Changing a minibinder against toxin Y4kP

The target is the bacterial toxin Y4kP: MKIIWAESARQDLRTIEAYILEGNPIAAYDTIINIINKVETLLSANPAIGRAGRVMGTRELVINRTPYIVLYGVSDNNINVLRVIHEARKWPDKL

The starting design is a 90-residue minibinder: SKKRSEEINELARKLREILLEFIDSLEERDVERNEEYLMLLRSMEKIIPRFIKFMARAEQMSEEEFEREMRAIEEMLKKFKEDFEKALKQ

Predicted starting complex, target first:
């Protein structure tokens, strides 16, 4: 089983720093590392742990104690991490 | 002080650069062979809170305490960078 971070998901992680507009960007890094850790540990242990996604064919992993949700898919032997979305933002209509 | 602020900002810039490189390296992870990567995550989980605490206390620290904490965090980042570069070669 492989976890594949799509470029869109990696870009979403980079954007979290810009989204936190306080004078302390280091706090954004704690959130980013928490998201990565939860994806790598929880999805590797149970790819089906997330709920059925709003976008057809996807699943959603809620990252506790953050406002972020990870959009992912499971195909063959791959876990495809597609997006990291702030819960207050507009959801993509499709992939 | 201005000197302390400049030193803290430089260390923060180094951490940012390392984190962005780490994000850029996220592409494909073999779940069964992911131990080095998880060790890197564990290291960062220790570094970031320590740096946050350091920034919050920096102006109240003695010169000796400030230098000690700066050095400790610098060494943690250096170790992380070395381990990260080793993991990329695999």
């Amino acid at each position: 089983m492989k976890i594949i971070w799509a470029e869109s998901a990696r870009q979403d992680l980079r954007t979290i720093e810009a989204y936190i507009l306080e004078g302390n960007p280091i706090a954004a890094y704690d959130t980013i590392i928490n998201i990565i850790n939860k994806v790598e540990t929880l999805l590797s242990a149970n790819p089906a742990i997330g709920r059925a996604g709003r976008v057809m064919g996807t699943r959603e992993l809620v990252i506790n104690r953050t406002p972020y949700i990870v959009l992912y898919g499971v195909s063959d032997n791959n876990i495809n991490v597609l997006r990291v979305i702030h819960e207050a933002r507009k959801w993509p209509d499709k992939l | 002080s201005k000197k302390r602020s400049e030193e803290i900002n430089e260390l923060a810039r180094k951490l940012r650069e390392i984190l962005l490189e780490f994000i850029d390296s996220l592409e494909e992870r073999d779940v069964e062979r992911n131990e080095e990567y998880l060790m890197l995550l564990r290291s960062m989980e220790k570094i970031i809170p320590r740096f946050i605490k350091f920034m919050a206390r920096a102006e109240q620290m003695s010169e000796e305490e400030f230098e000690r904490e700066m050095r400790a965090i610098e060494e943690m980042l250096k170790k992380f960078k070395e381990d990260f570069e080793k993991a990329l070669k695999q």

All structures and outcomes here are computed predictions, plausible but untested by experiment.

Round 1 changes the binder's leucine 26 to glutamine, valine 31 to alanine and methionine 44 to tryptophan, which is predicted to weaken binding greatly. In the starting design, Leu26 on the first helix rests against target Trp5 and Ile36, Val31 in the loop meets the target's N-terminus, and Met44 on the second helix covers target Ile33. The variant cannot be placed reliably, so the cost of putting polar glutamine against a hydrophobic patch is only a guess. The starting design remains the incumbent.

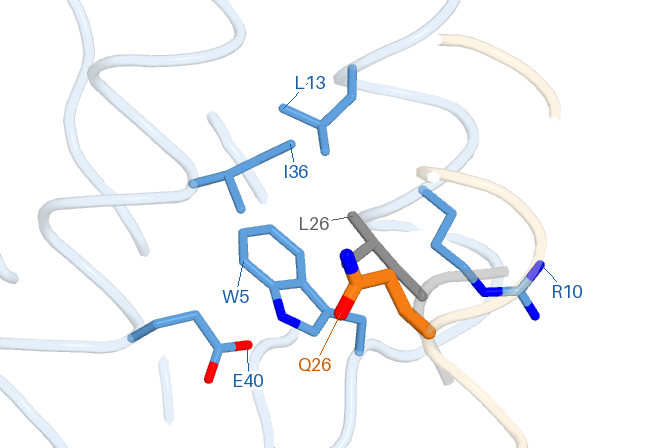
Leucine 26 to glutamine, with the old side chain gray, the new one orange and target residues, including Trp5 and Ile36, blue. Only one of the repeated predictions is pictured each time, with dashes for its possible hydrogen bonds; the description keeps to bonds found in a majority of the models.

Round 2 changes phenylalanine 22 to isoleucine, isoleucine 23 to tyrosine, aspartate 24 to glutamine and isoleucine 48 to tryptophan. With these in place, predicted engagement is far worse than the incumbent's. Binder Ile23 ordinarily nestles among target Arg10, Leu13, Arg14 and Ile32, while binder Asp24 pairs with that Arg14. No dependable arrangement emerges, but added bulk and lost charge could both hurt.

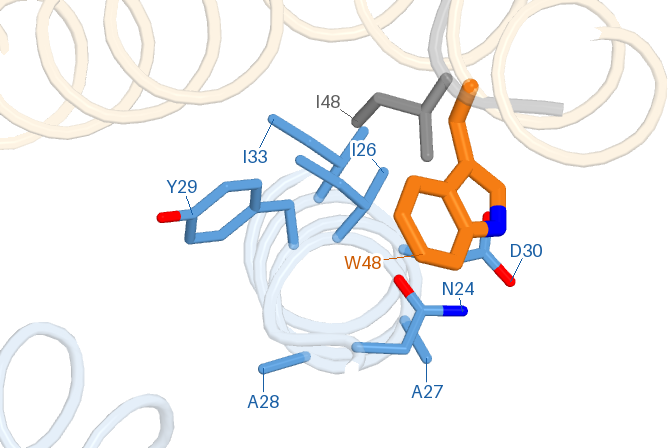
Isoleucine 48 to tryptophan, overlaid on the earlier pose, near target Ile26, Tyr29, Asp30 and Ile33.

Round 3 changes valine 31 to glutamate and glutamate 45 to lysine, and predicted affinity rises above the incumbent's. Binder Glu31 leans on target Lys2, giving up valine's backbone hydrogen bond to target Met1. On the second helix, Lys45 lies along target Ile33 and Asn37, where glutamate hydrogen-bonded to the latter. Binder Glu27 also trades a backbone bond to target Trp5 for a salt bridge with target Arg10. The gains apparently outweigh the lost backbone pairing, and both changes carry forward.

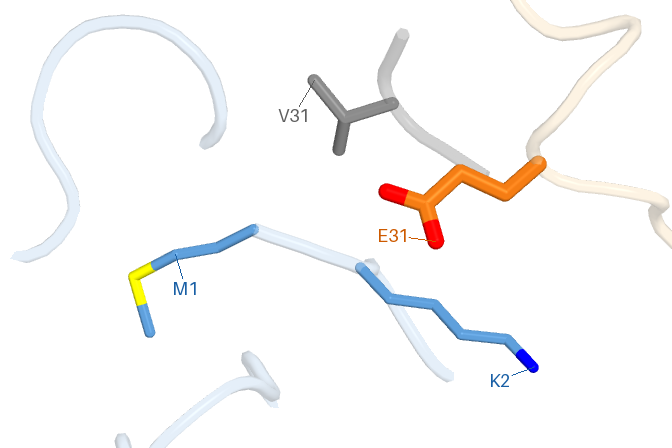
Valine 31 to glutamate beside target Met1 and Lys2, with the old binder overlaid on the new pose.

Round 4 changes lysine 2 to arginine, arginine 16 to lysine and arginine 29 to methionine, which sharply weakens modelled binding. Binder position 2 makes no lasting contact either way, and Lys16 keeps the salt bridge to target Glu17. The likelier cost is in the loop, where neutral methionine cannot replace Arg29's bridge to target Glu40.

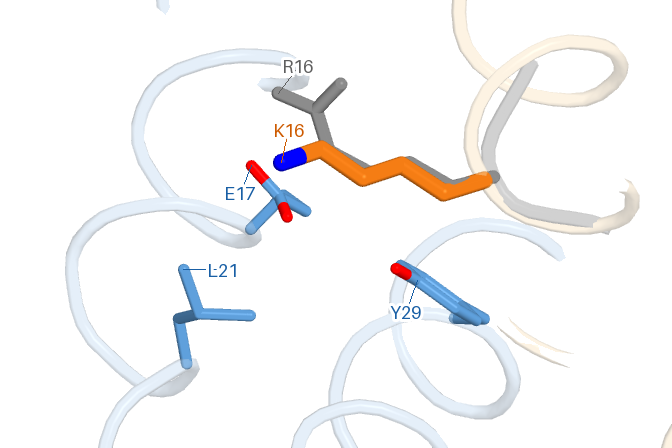
Arginine 16 to lysine, with target Glu17, Leu21 and Tyr29.

Round 5 changes leucine 20 to phenylalanine, methionine 44 to leucine and methionine 55 to glutamine. With these, the binder is expected to engage the target better than the incumbent does. Leu20 on the first helix only grazes target Arg14, whereas phenylalanine lies against both Arg14 and Glu17, perhaps because its broad ring covers their carbon stems. Binder Leu44 still meets target Ile33, and Gln55 brushes target Asn24 and Ile26. All three are kept, though their separate contributions are unknown.

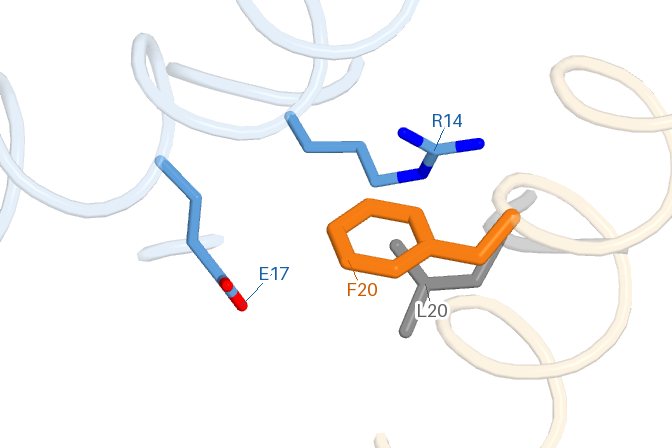
Leucine 20 to phenylalanine, with target Arg14 and Glu17.

Round 6 changes phenylalanine 22 to threonine, isoleucine 23 to tyrosine, lysine 45 to threonine and isoleucine 52 to tyrosine. Computed affinity sinks far below the incumbent's. Binder Phe22 and Lys45 both cover target Ile33, which short threonines may fail to reach, and tyrosine may again crowd position 23. Without a trustworthy pose, this remains conjecture.

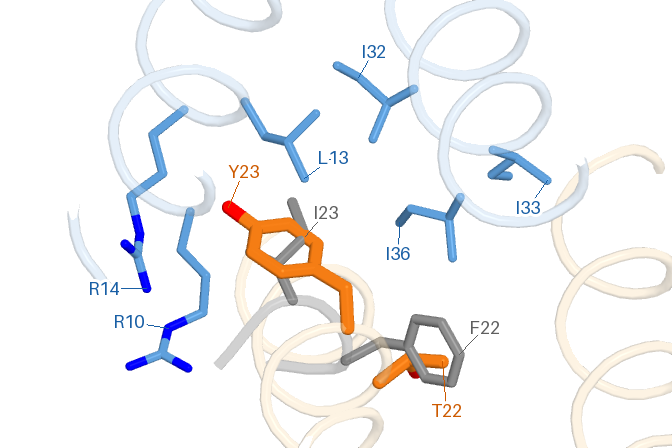
Isoleucine 23 to tyrosine and phenylalanine 22 to threonine, near target Leu13, Ile32, Ile33 and Ile36.

Round 7 changes lysine 14 to glutamate, arginine 16 to lysine, glutamate 28 to lysine and leucine 38 to methionine, with essentially no effect on predicted binding. The charge reversals fall at binder positions with no steady partner. Lys16 preserves arginine's contacts with target Glu17 and Tyr29, and Met38 settles against target Glu40 without evident benefit. The incumbent stays.

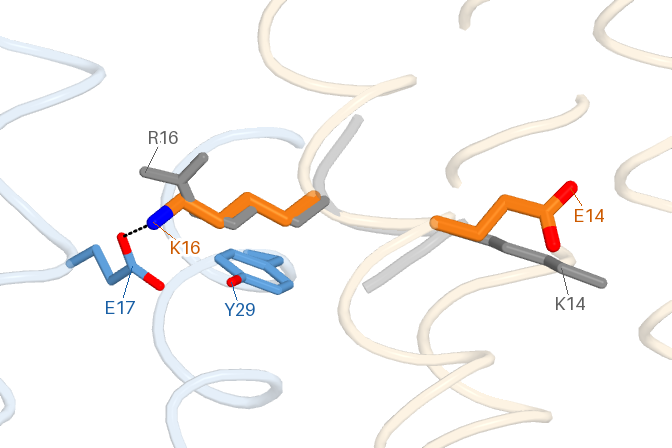
Arginine 16 to lysine and lysine 14 to glutamate, with target Glu17 and Tyr29.

Round 8 changes arginine 16 to lysine and isoleucine 52 to leucine. With both in place, modelled engagement about matches the incumbent's. Leu52 on the second helix retains target Ile26 and Asp30 and adds Ala27. These conservative changes seem tolerated, but neither is adopted here.

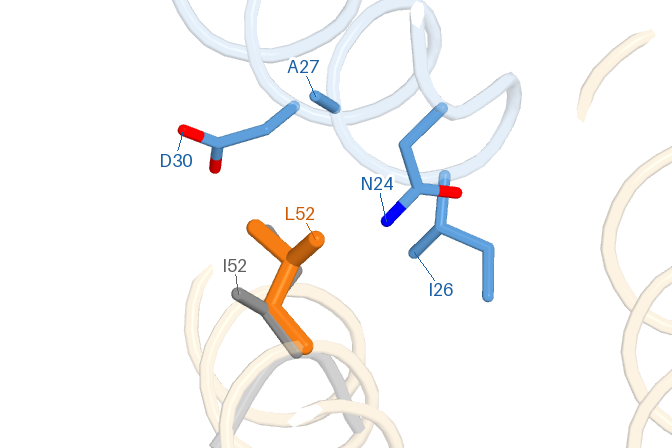
Isoleucine 52 to leucine, near target Ile26, Ala27 and Asp30.

Round 9 changes alanine 12 to tryptophan, isoleucine 23 to glutamine, aspartate 24 to glutamate and glutamate 31 to aspartate. Expected affinity drops far below the incumbent's, and the binder finds no convincing placement. Polar glutamine may be a poor substitute for Ile23 against target Leu13 and Ile32, although the other changes could share responsibility.

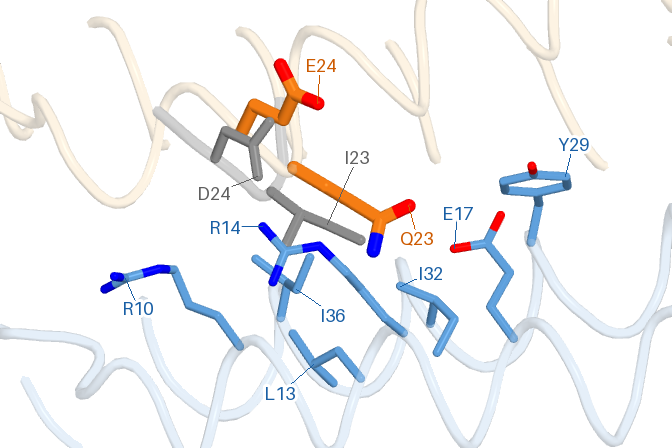
Isoleucine 23 to glutamine and aspartate 24 to glutamate, near target Arg10, Leu13, Arg14 and Ile32.

Round 10 changes tyrosine 37 to arginine and isoleucine 48 to glutamate, both on the second helix, and this weakens predicted binding. Arg37 gains a salt bridge to target Glu40, though binder Arg29 loses its own. Glu48 gives up isoleucine's contact with target Ile33 and puts a negative charge beside target Asp30, where repulsion is plausible.

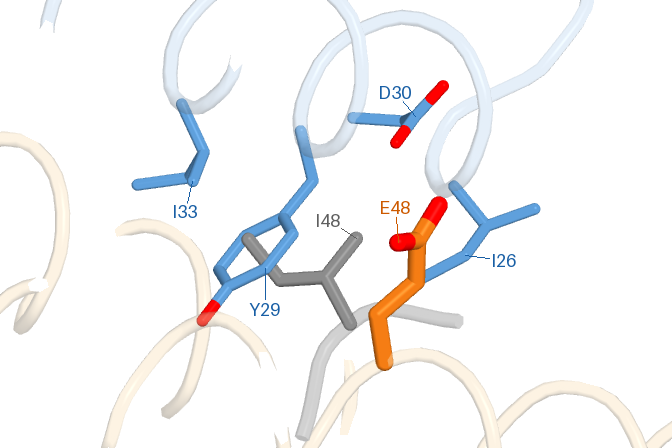
Isoleucine 48 to glutamate, with target Ile26, Tyr29, Asp30 and Ile33.

Round 11 changes phenylalanine 22 to tyrosine, asparagine 34 to arginine, phenylalanine 51 to leucine and isoleucine 52 to leucine. With these in place, predicted engagement is better than the incumbent's. Asn34, early in the second helix, has no steady partner, but the longer arginine forms a salt bridge with target Glu40, hydrogen-bonds to the backbone of target Met1 and touches target Ser44. Binder Arg29 meanwhile releases that glutamate. Leu51 newly reaches target Ile26 alongside Leu52, and Tyr22 stays on target Ile36. Arg34 is an appealing explanation, but it is not tested alone. All four carry forward.

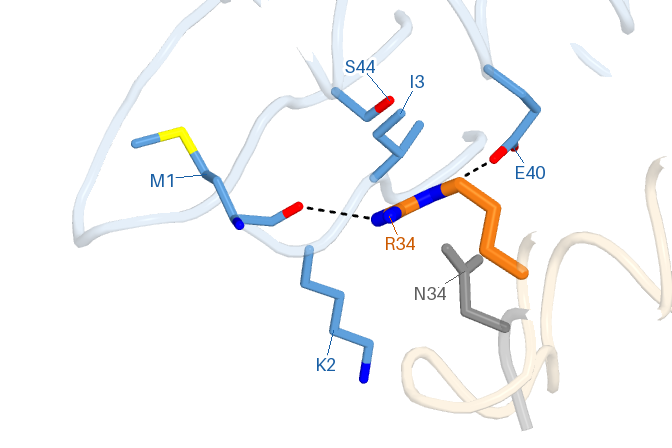
Asparagine 34 to arginine, near target Met1, Glu40 and Ser44.

Round 12 changes phenylalanine 20 to tryptophan and isoleucine 48 to methionine, and modelled affinity falls far below the incumbent's. Trp20 adds a hydrogen bond to target Glu17, while Met48 exchanges target Asp30 for Tyr29. Elsewhere, binder Arg16 loses target Tyr29 and binder Leu19 loses target Ile33, suggesting that the new shapes disturb neighbouring packing.

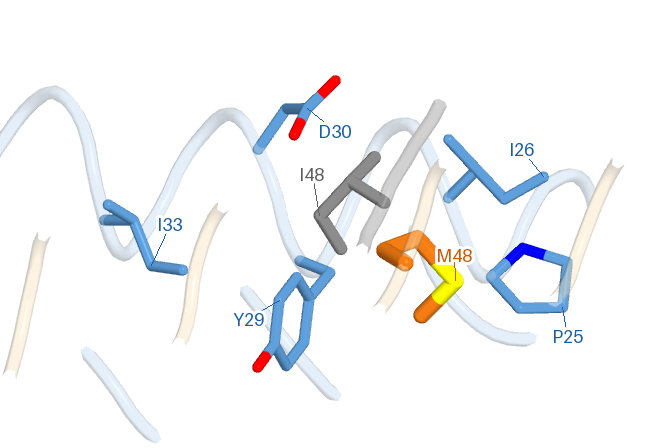
Isoleucine 48 to methionine, near target Ile26, Tyr29 and Asp30.

Round 13 changes alanine 12 to methionine, leucine 26 to isoleucine and isoleucine 48 to tryptophan, which greatly weakens computed binding. The new isoleucine keeps leucine's partners, but binder positions 12 and 48 both lose the target's Ile26, with Trp48 resting on target Tyr29 instead. The larger side chains may prevent close seating.

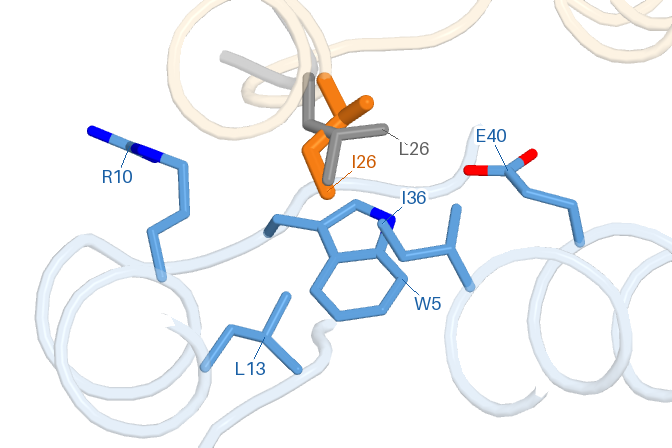
Leucine 26 to isoleucine, near target Trp5 and Ile36.

Round 14 changes arginine 16 to glutamine, leucine 19 to isoleucine, isoleucine 23 to methionine and leucine 26 to lysine. With this first helix, the binder is predicted to engage the target worse than the incumbent does. Gln16 reduces the salt bridge with target Glu17 to a hydrogen bond, Ile19 loses target Ile32, and Met23 moves from target Arg10 and Arg14 toward Trp5 and Ile36. Binder Lys26 leaves target Ile36 and pairs with target Glu40, apparently too little compensation.

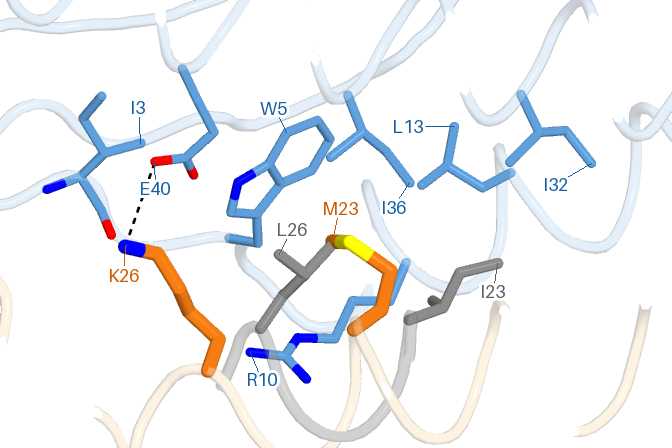
Isoleucine 23 to methionine and leucine 26 to lysine, near target Trp5, Leu13, Ile36 and Glu40.

Round 15 changes leucine 26 to isoleucine, arginine 42 to histidine, leucine 44 to tryptophan and leucine 52 to phenylalanine. Predicted affinity ends up far below the incumbent's. Binder position 26 leaves target Trp5 and Ile36 for Lys2, His42 loses arginine's hydrogen bonds to target Asn37 and Thr41, and Trp44 no longer covers target Ile33. Such scattered losses suggest that the binder sits differently overall.

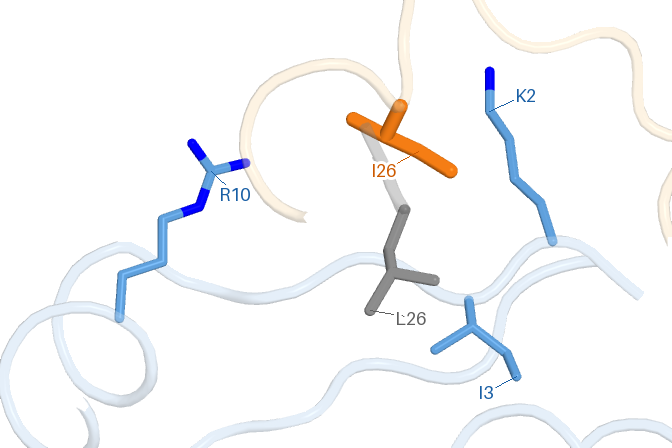
Leucine 26 to isoleucine near target Lys2, Ile3 and Arg10, with the old binder overlaid on the new pose.

Round 16 changes leucine 19 to lysine, leucine 26 to isoleucine, glutamate 27 to aspartate and glutamine 55 to histidine, which is expected to weaken binding severely. Lys19 reaches target Glu17 but loses target Ile32, and bringing a charge into this hydrophobic site may be costly. Binder Ile26 misses target Ile36, and His55 drops glutamine's hydrogen bond to target Asn24.

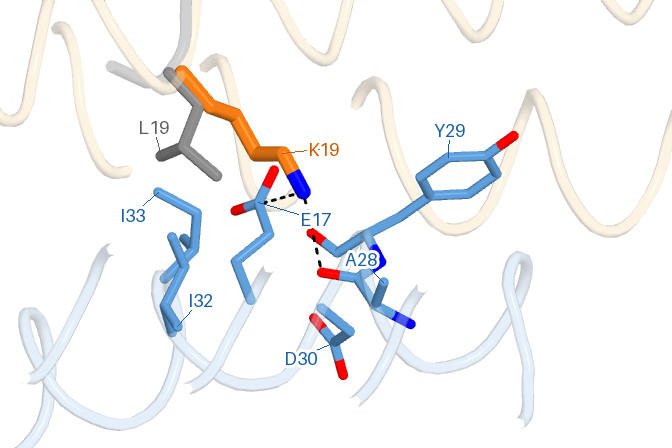
Leucine 19 to lysine, near target Glu17, Tyr29, Ile32 and Ile33.

Round 17 changes glutamate 27 to aspartate, leucine 44 to proline, leucine 51 to alanine and glutamine 55 to alanine. With these in place, computed engagement is far poorer than the incumbent's. Asp27 still pairs with target Arg10, but the other positions let go of target Ile33, Ile26 and Asn24 respectively, and the binder shifts. Proline probably distorts the second helix, while the alanines seem too short to reach.

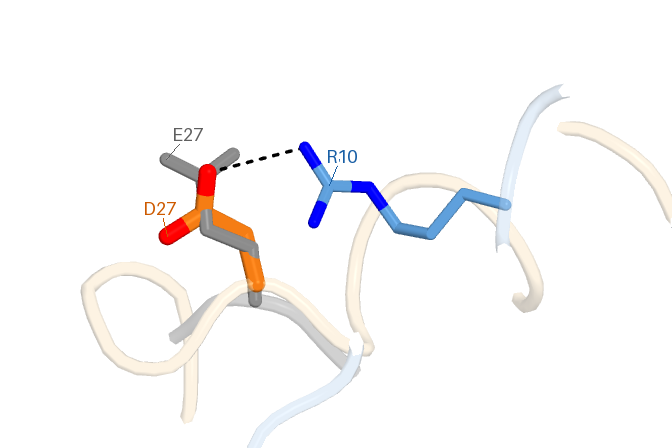
Glutamate 27 to aspartate, with target Arg10.

Round 18 changes leucine 15 to lysine, arginine 16 to lysine and glutamate 31 to histidine, and modelled affinity sinks far below the incumbent's. Lys15 still touches target Tyr29, Lys16 keeps its bridge to target Glu17, and His31 meets target Lys2 and Ile3, so local contacts explain little. Farther away, binder Ala12 and Ile48 lose target Ile26. Since Lys16 is tolerated in earlier rounds, the other changes are likelier causes.

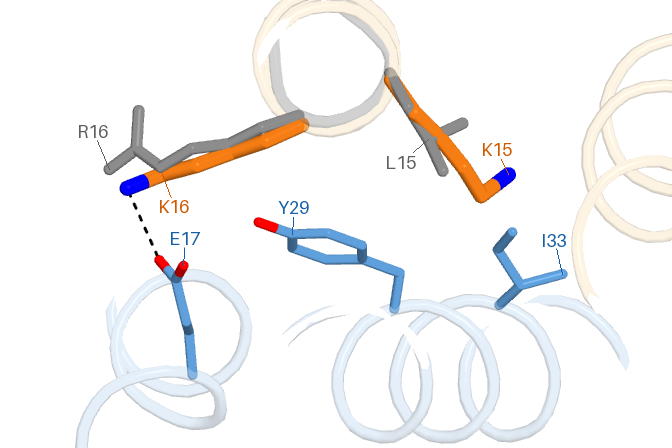
Arginine 16 to lysine and leucine 15 to lysine, with target Glu17, Tyr29 and Ile33.

Round 19 changes leucine 15 to valine, isoleucine 23 to aspartate and isoleucine 48 to phenylalanine, which greatly weakens predicted binding. Val15 falls short of target Tyr29, and Asp23 abandons target Leu13 and Arg14, only skimming Arg10. Binder Phe48 exchanges target Ile26 for Tyr29 and Ile33. The loss of hydrophobic contact along the first helix probably matters.

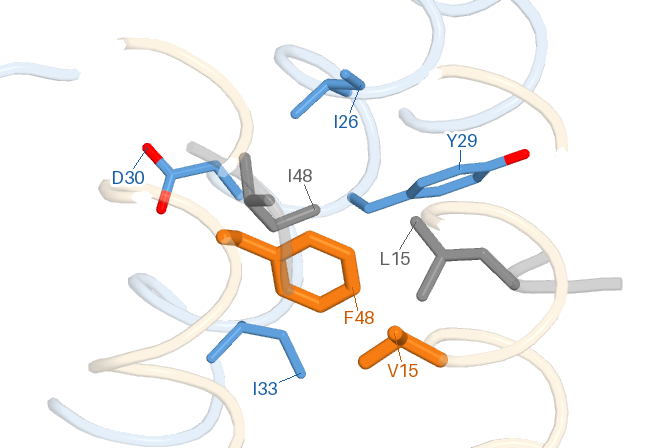
Isoleucine 48 to phenylalanine and leucine 15 to valine, with target Ile26, Tyr29, Asp30 and Ile33.

The best design is the incumbent from round 11, which also carries the changes from rounds 3 and 5 and is predicted to bind far better than the start: SKKRSEEINELARKLREILFEYIDSLEERDEERREEYLMLLRSLKKIIPRLLKFQARAEQMSEEEFEREMRAIEEMLKKFKEDFEKALKQ

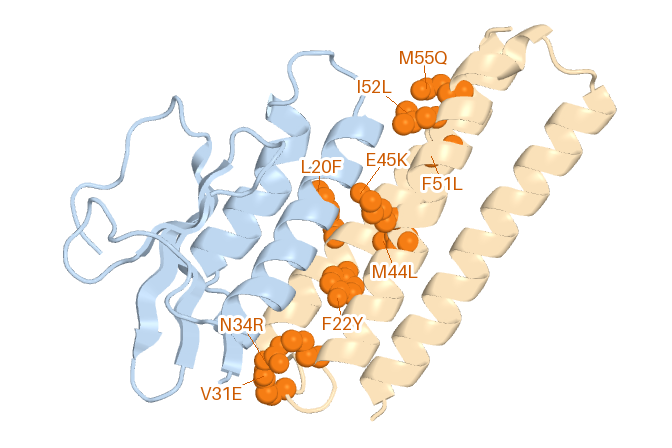
The final complex, with the target pale blue, the binder pale orange and side chains that differ from the start as orange spheres.

The predictions favor a core of medium-sized aliphatic side chains. On the binder's first helix, Leu15 and Leu19 cover target Tyr29, with Leu19 extending to target Ile32 and Ile33. Ile23 fits against target Leu13, and Leu26 against target Trp5 and Ile36. On the second helix, Leu41 and Leu44 cover target Ile33, while Ile48, Leu51 and Leu52 gather around target Ile26. Every variant that replaces binder Ile23, Leu26 or Ile48 fares worse, even with similar residues, although none of those changes is tested alone.

Around that core, the predictions favor aromatic rings at binder positions 20 and 22, together with complementary charges. These are arginine or lysine at 16 for target Glu17, Asp24 for target Arg14, Glu27 for target Arg10, Arg34 for target Glu40 and Lys45 for target Asp30. They argue against charged or polar residues in the core, large rings at binder positions 23, 44 and 48, an acid facing target Asp30, and proline within the second helix. A new salt bridge or hydrogen bond seldom appears to repay the loss of core packing.